Minibinder against a Paraglaciecola exonuclease: working through the mutations

The target is an exonuclease from the bacterium Paraglaciecola, possibly just one domain of it. Exonucleases trim nucleic acids from their ends. The binder is a 78-residue helical minibinder.

Target sequence: MKCANVSAQWKVDFSSAEELNYWYRVNDSVMGGLSQSNLRVVDNVAYFEGELSLKNNGGFASVRRVGPVSLISGNTPISIDVNGDGRSYQLRLRTDKGFDGVAYVATFSTPLDTWQTLSFKEDDFIAQFRGRLVSRAPALSFAEVTQIGFMLADKQPGPFKLSIKNIGQ

Starting binder: SEKEKLAFAKDFAEVSKKFGASEEEAYEFGKKIFENIEKDNPGVTRKQGLNILYGVGDAQPELFPDKEIAELKKKANQ

Predicted structure:
């Protein structure tokens, strides 16, 4: 506590008209899969929703935010307020400005139709390079995060919906 | 846009050729890839499209060898 920086606590601002311009859909449909996803905002709640399909060698749907990030490192966790559909989702972070390609991944379960606040410390993320665990990856520093994303890849076809009120510190 | 699609397809074909693909077939495939990306992300640029394709390769690593995906990422930053 005494060593923590107590300055401004950055959050994704879903009330901003510009926020959705930072988000991209990244789905298996790019290479011929049939999964669909969208991210829409209603009353400051973001809805990551769509349909997962395993057909045509598919099996994932995702949204990725590429925009300003001002997280701080240390003992301050990332918090998310989410309401899910019983499925498990991934929170994915990237810190690279270049070509290292490492993603830092935290998987979380969602009870059906229940708002919950989840907290993630830097050590709760597992470094992966293209799905492979990477023991040699740099330790995650939230201060270096440049991208934030959500992915569904739970191998269960069908509709999905993850509501998100809050992302940040 | 048509300009961004053709630029994306050119970059995709150049990389794919290095890894054994027919440049002509890769160019046509690249156009289809960009159309799929643009369907989900209206107004996407060549650079954004390559970054999105990189993200697909990250989620489905069997689609591209590590060296090929690295070349695609390099093109995205040019």
């Amino acid at each position: 506590m005494k060593c923590a920086n107590v300055s401004a606590q950055w959050k994704v601002d879903f009330s901003s008209a510009e926020e959705l311009n930072y988000w991209y859909r990244v789905n298996d449909s790019v290479m011929g899969g049939l999964s669909q996803s969208n991210l829409r905002v209603v009353d400051n709640v973001a809805y990551f929703e769509g349909e997962l399909s395993l057909k045509n060698n598919g099996g994932f749907a995702s949204v990725r935010r590429v925009g300003p990030v001002s997280l701080i490192s240390g003992n301050t966790p990332i918090s998310i307020d989410v309401n899910g559909d019983g499925r498990s989702y991934q929170l994915r972070l990237r810190t690279d400005k270049g070509f290292d390609g490492v993603a830092y991944v935290a998987t979380f379960s969602t009870p059906l139709d229940t708002w919950q606040t989840l907290s993630f410390k830097e050590d709760d993320f597992i470094a992966q390079f293209r799905g492979r665990l990477v023991s040699r990856a740099p330790a995650l520093s939230f201060a270096e995060v440049t991208q934030i994303g959500f992915m569904l890849a739970d191998k269960q076809p069908g509709p999905f919906k993850l509501s998100i009120k809050n992302i940040g510190q | 846009s048509e300009k961004e699609k053709l630029a994306f397809a050119k970059d995709f074909a150049e990389v794919s050729k290095k890894f054994g693909a027919s440049e002509e077939e890769a160019y046509e495939f690249g156009k289809k890839i960009f159309e799929n990306i643009e369907k989900d992300n209206p107004g996407v640029t060549r650079k954004q499209g390559l970054n999105i394709l990189y993200g697909v390769g990250d989620a489905q690593p069997e689609l591209f060898p590590d060296k090929e995906i690295a070349e695609l990422k390099k093109k995205a930053n040019q």

The site on the target has three kinds of surface. One is greasy, with V30 and M31 on a short helix and F60 in a loop nearby. Another is strongly basic, with R64, R92 and R94 on strands and R130 and R132 in a loop. The third is the strand around Y24 and R25. In the starting design, the binder's helix 2 covers the target's short helix through F29, I33, N36 and I37, while D40 pairs with target R25. Binder D58 and D66 face the arginines, and the loop from Q60 to F64 runs between the greasy and basic areas.

No affinity has been measured for any of these designs, so the structures and the binding verdicts alike are computed predictions. Each variant is compared with the parent, meaning the best design so far, and replaces it only if it is predicted to bind better.

The first variant carries Q60->N. Q60 sits in the binder loop after helix 3, where its side chain hydrogen-bonds to the backbone of target N57 and rests against target F60. The mutation is predicted to be very harmful, and the parent stays. The model doesn't place N60 with any confidence, so the contacts can't say why. Asparagine has the same amide group on a shorter side chain, and that lost reach may matter.

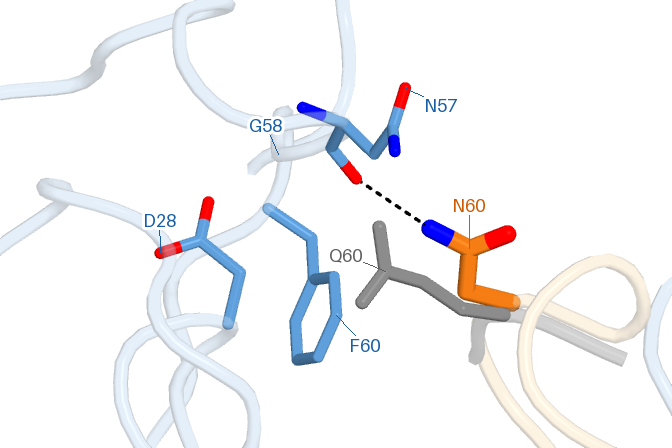
Close-up of Q60->N, with the old side chain in gray, the new one in orange and target residues D28, N57, G58 and F60 in blue. These views use one predicted model apiece and draw its polar contacts as dashes; a bond that most other predictions lack is treated as absent in the text.

Next, Q60->L at the same position, starting again from the glutamine that bonds to N57 and touches F60. Predicted binding is reduced, though not as drastically as with asparagine. L60 still covers target F60, but the hydrogen bond to N57 is gone, and binder D58 no longer packs against target R130. A likely reason is that leucine is nonpolar and can't replace the hydrogen bond.

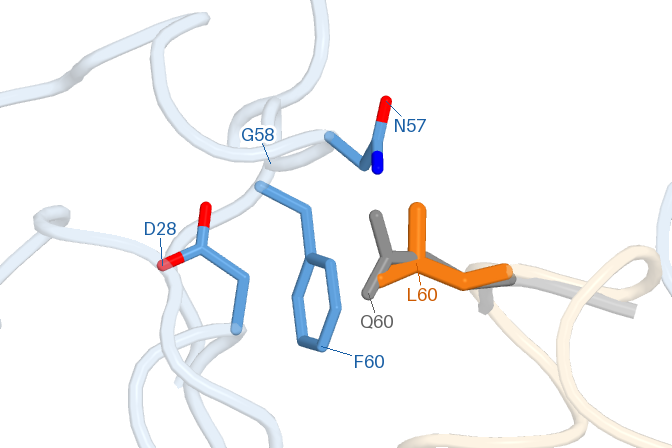
Close-up of Q60->L, with target residues D28, N57, G58 and F60.

The third variant combines four mutations: N41->G, V56->A, P65->K and D66->N. In the parent, N41 packs against target Y24 and bonds to the backbone of R25. V56, on helix 3, fills space against target V30 and F60. P65 only grazes R130, while D66 forms salt bridges with R130 and R132 and also touches F129. Together the changes are predicted to weaken binding severely, so the parent is kept. None of the four new residues has a trustworthy position in the model. The set removes a negative charge facing two arginines and trims a greasy side chain, and either could hurt, but nothing here separates the four.

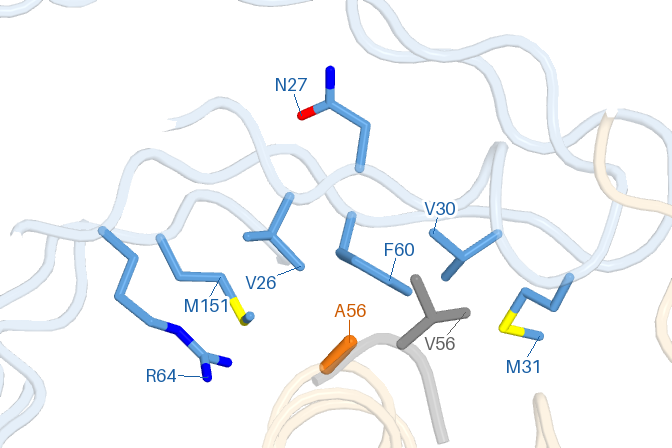
Close-up of V56->A, with target residues V26, N27, V30, M31, F60, R64 and M151.

Y54->F comes next. Y54 is on helix 3 and packs against target G101; the mutation removes only its hydroxyl group. Predicted affinity increases, and this variant becomes the parent. The contacts don't explain it: F54 has no lasting contact with the target in this model, and D58 even loses its salt bridge with R92 and its contacts with R130. The most one can infer is that the hydroxyl isn't needed here.

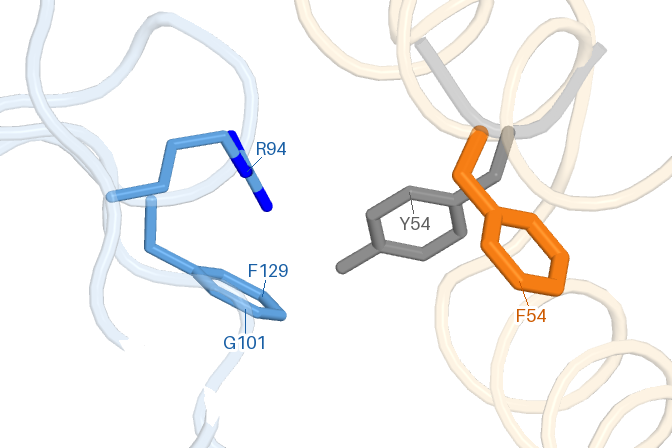
Close-up of Y54->F, with target residues R94, G101 and F129.

S22->D changes a binder loop residue that doesn't touch the target. Predicted binding is unchanged, so the parent stays. D22 doesn't reach the target either, which fits a position outside the interface.

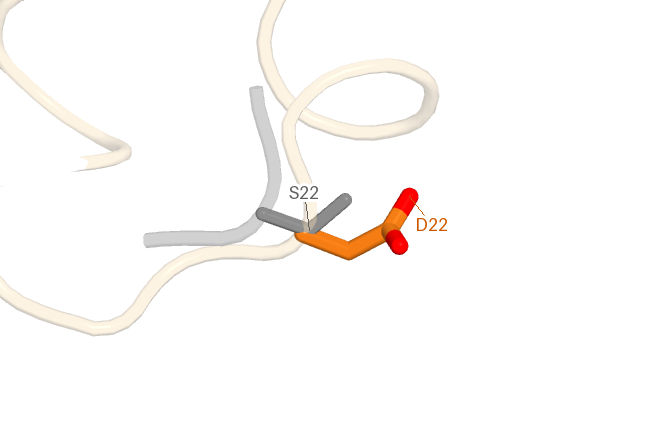
Close-up of S22->D, where no target residue is close enough to be drawn.

A59->W puts the largest side chain in place of one of the smallest. A59 is at the end of helix 3, against target F60 and M151. The mutation is predicted to destabilize the complex badly, and it isn't kept. W59 still touches F60 but meets A153 instead of M151. D58 regains its salt bridge with R92, while the backbone hydrogen bond from G57 to R130 disappears. Tryptophan is probably too bulky for this spot.

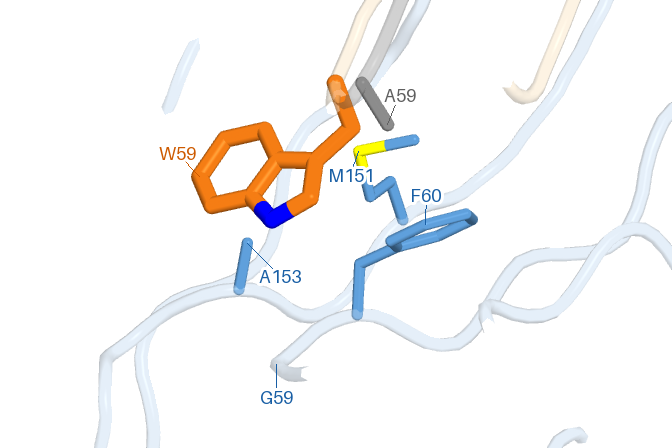
Close-up of A59->W, with target residues G59, F60, M151 and A153.

N41->E revisits the loop after helix 2, where N41 packs on target Y24 and bonds to the backbone of R25. This mutation is predicted to be harmful, and the parent remains. That may surprise, because E41 keeps both of those contacts and adds a salt bridge with R25. The only listed loss is Q48's packing on Y24, which hardly settles the matter. Binder D40 already pairs with R25, so a second acid may add little.

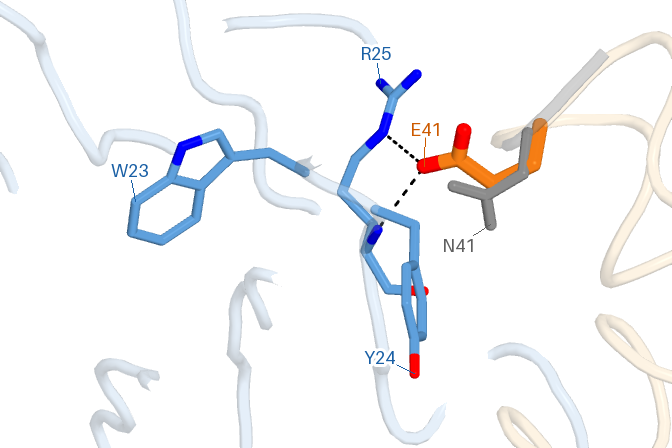
Close-up of N41->E, with target residues W23, Y24 and R25.

D58->Q tests the acid on helix 3. In the current parent, D58 forms a salt bridge with target R94 and a backbone-to-backbone hydrogen bond with G131. The variant is predicted to bind far more weakly and is dropped. Q58 turns to G101, bonding to its backbone, and also packs on R130, but the salt bridge is lost. Glutamine is uncharged, so the likely problem is that it can't balance the arginines.

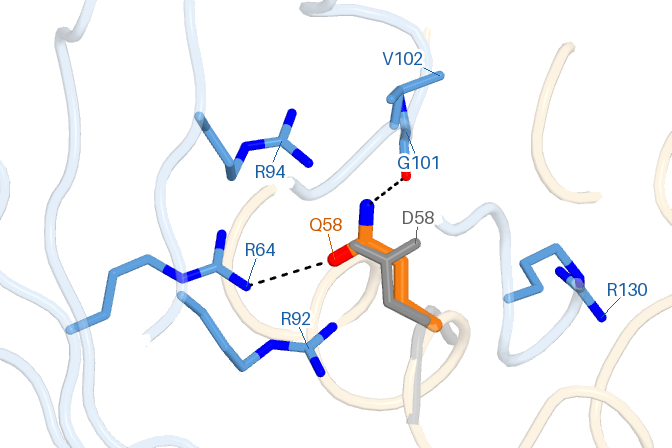
Close-up of D58->Q, with target residues R64, R92, R94, G101, V102 and R130.

I33->A shortens a greasy side chain in the middle of helix 2, where I33 packs against target M31. Predicted affinity decreases sharply, leaving the parent in place. A33 only just reaches V30. N36 loses its hold on V30, and K73 comes away from F99. Alanine is probably too small to cover M31.

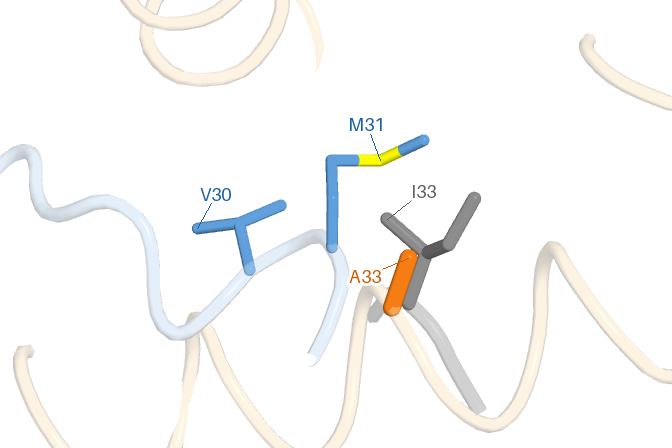
Close-up of I33->A, with target residues V30 and M31.

Another four-part variant follows: F29->R, A59->G, L63->F and A70->L. F29 and L63 both pack on target M31, A59 touches F60 and M151, and A70 makes no lasting contact. The combination is predicted to weaken binding, so the parent carries on. R29 and G59 keep only slight contact with their old partners, F63 still covers M31, and L70 touches nothing on the target. D58 gains salt bridges with R64 and R92, yet G57 loses its backbone hydrogen bond to R130. One possible factor is the charged arginine now sitting near greasy M31, but the set can't be untangled.

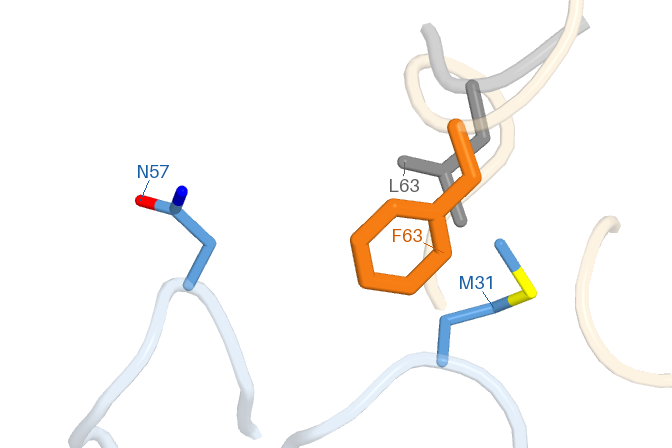
Close-up of L63->F, with target residues M31 and N57.

G57->A changes a helix 3 residue whose backbone hydrogen-bonds to target R130. The mutation is predicted to strengthen binding, and the variant becomes the new parent. A57 keeps that bond, as expected for one made by the backbone, and V44 now packs on Y24. The extra methyl group evidently fits, though the contacts offer only a partial explanation for the gain.

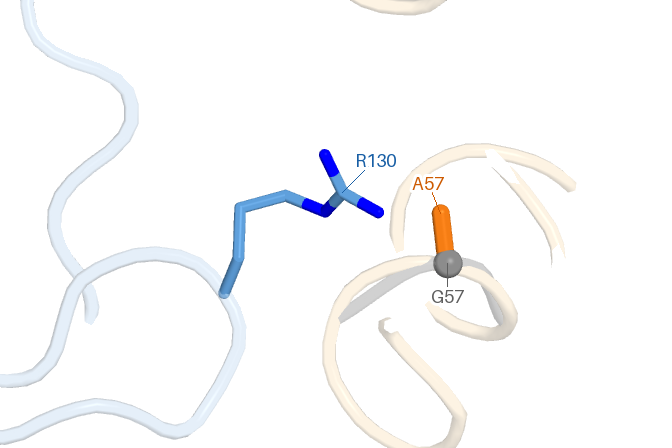
Close-up of G57->A, with target residue R130.

K5->M is on helix 1, away from the target. It is predicted to be harmless, with no real change in binding, and the parent stays. M5 makes no contact with the target, just like the lysine before it.

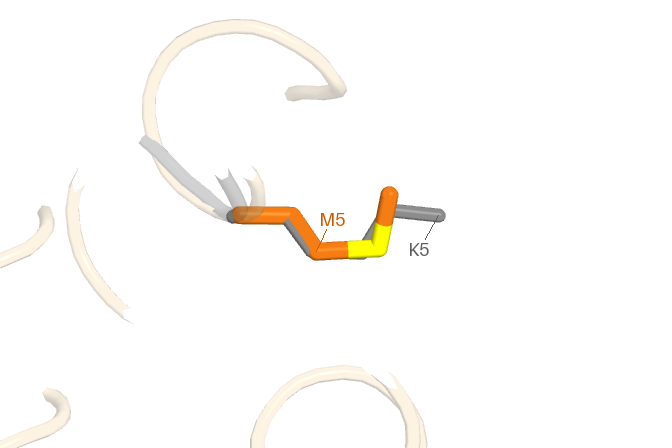
Close-up of K5->M, where no target residue is close enough to be drawn.

F64->L alters the loop before helix 4. F64 packs on target M31, and its backbone bonds to R130. Predicted binding is reduced, and the parent is kept. L64 retains the backbone bond but no longer packs on M31. Leucine is greasy too, but smaller and not aromatic, so it may simply cover less.

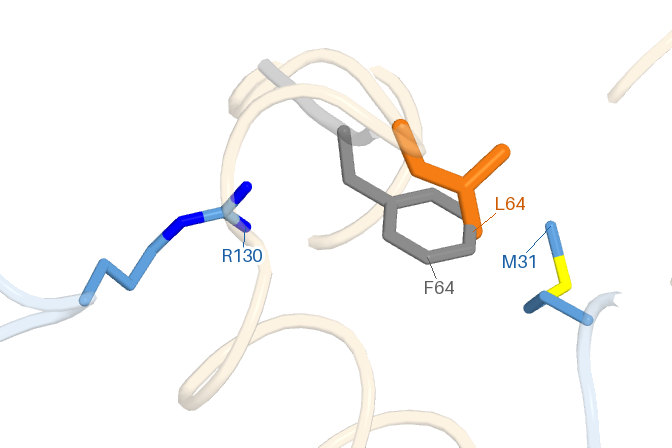
Close-up of F64->L, with target residues M31 and R130.

F64->Q, at the same position, exchanges that aromatic ring for a polar side chain. This variant is predicted to be much weaker than the parent, which again stays. The backbone bond to R130 survives, but the packing on M31 does not. K73 gains contact with D100, and D40 loses a hydrogen bond to N27. A polar group is likely a poor match for the greasy M31.

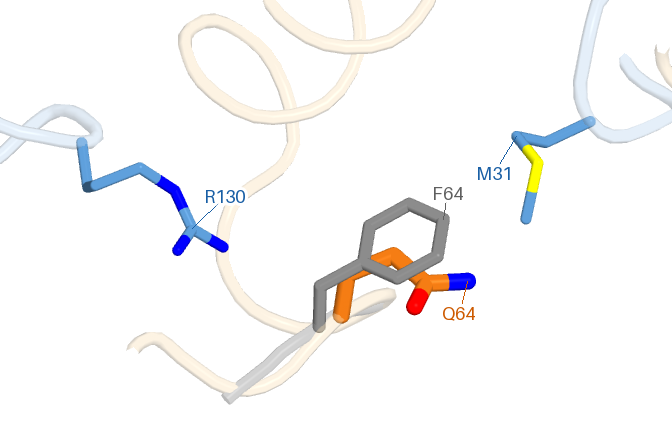
Close-up of F64->Q, with target residues M31 and R130.

Q60->Y returns to the loop glutamine that bonds to the backbone of N57 and packs on F60. The mutation is predicted to be harmful, so the parent doesn't change. Y60 keeps both contacts and adds M31, and D58 gains a salt bridge with R130. On the other side, P61 loses its backbone bond and packing at R130, and V44 leaves Y24. The larger tyrosine may push the neighbouring loop out of place.

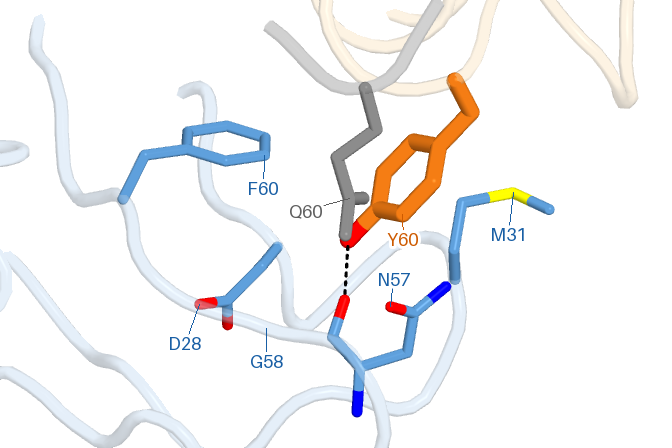
Close-up of Q60->Y, with target residues D28, M31, N57, G58 and F60.

The next variant combines K5->M, L6->E, N51->W and G55->A. K5 and L6 lie on helix 1, clear of the target. N51 and G55 are on helix 3, where N51 only skims R64 and G55 does the same with V26 and R64. Predicted affinity increases, and this becomes the parent. W51 now packs on target G98 and F99, and A55 also meets F99. D58 regains R92 and the backbone of R130, and K73 reaches D100, while D40 gives up hydrogen bonds to N27 and S29. Broad aromatic contact from W51 is a reasonable explanation, but it isn't isolated from the other changes. K5->M did nothing noticeable alone.

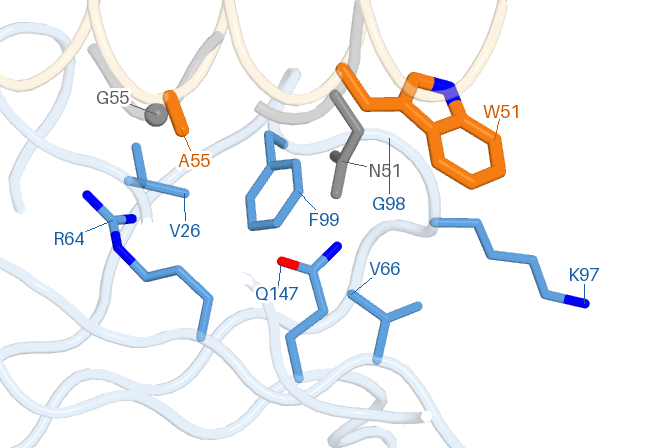
Close-up of N51->W and G55->A, with target residues V26, R64, V66, K97, G98, F99 and Q147.

F29->M goes back to helix 2, to the residue that packs on target M31. Predicted binding is unchanged, and the parent stays. M29 has no lasting contact with M31, while Q48 packs on Y24 and D58 forms a backbone-to-backbone bond with G131. Methionine is also greasy, which may be why the swap is tolerated.

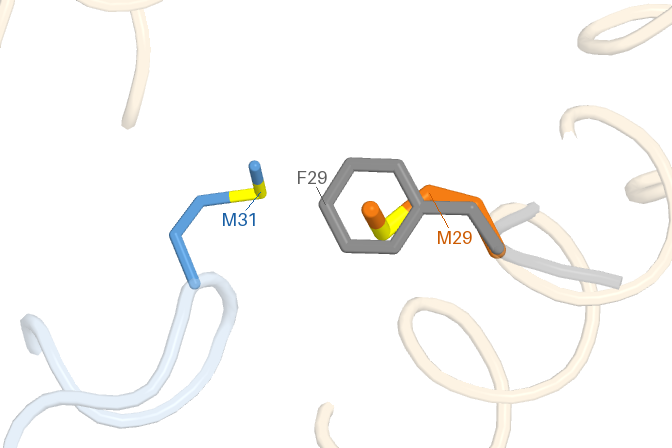
Close-up of F29->M, with target residue M31.

The best design overall is therefore the four-mutation variant built around W51 and A55, which also carries F54 and A57. It is predicted to bind far better than the starting design.

Final binder: SEKEMEAFAKDFAEVSKKFGASEEEAYEFGKKIFENIEKDNPGVTRKQGLWILFAVADAQPELFPDKEIAELKKKANQ

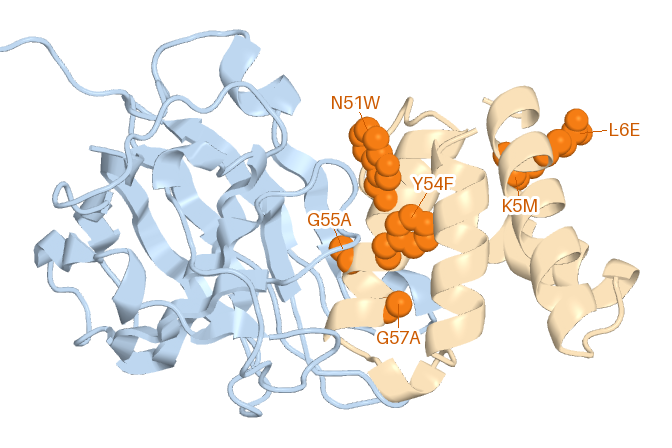
The whole final complex, with the target in pale blue, the binder in pale orange and the side chains that differ from the start as orange spheres.

As for what this target wants, the predictions favor greasy side chains over V30 and M31. I33 needs its bulk, and F64 does better than leucine or glutamine. Position 29 is more forgiving, since methionine does as well there as phenylalanine. An acid at 58 suits the arginines, and an uncharged glutamine is a poor substitute. D66 probably plays a similar part, but it was changed only alongside other residues. Keep glutamine at 60: asparagine, leucine and tyrosine all look worse, even though tyrosine preserves its contacts. Keep asparagine at 41 as well, since glutamate looks worse despite its extra salt bridge. Position 59 should stay small, as tryptophan there is predicted to be very costly. On helix 3, phenylalanine at 54 and alanine at 57 are favored, and tryptophan at 51 with alanine at 55 looks promising against G98 and F99, though that pair was never tested apart from its companions. Avoid trimming the greasy core or removing charge opposite the arginines, and don't assume that an added contact will raise the predicted affinity.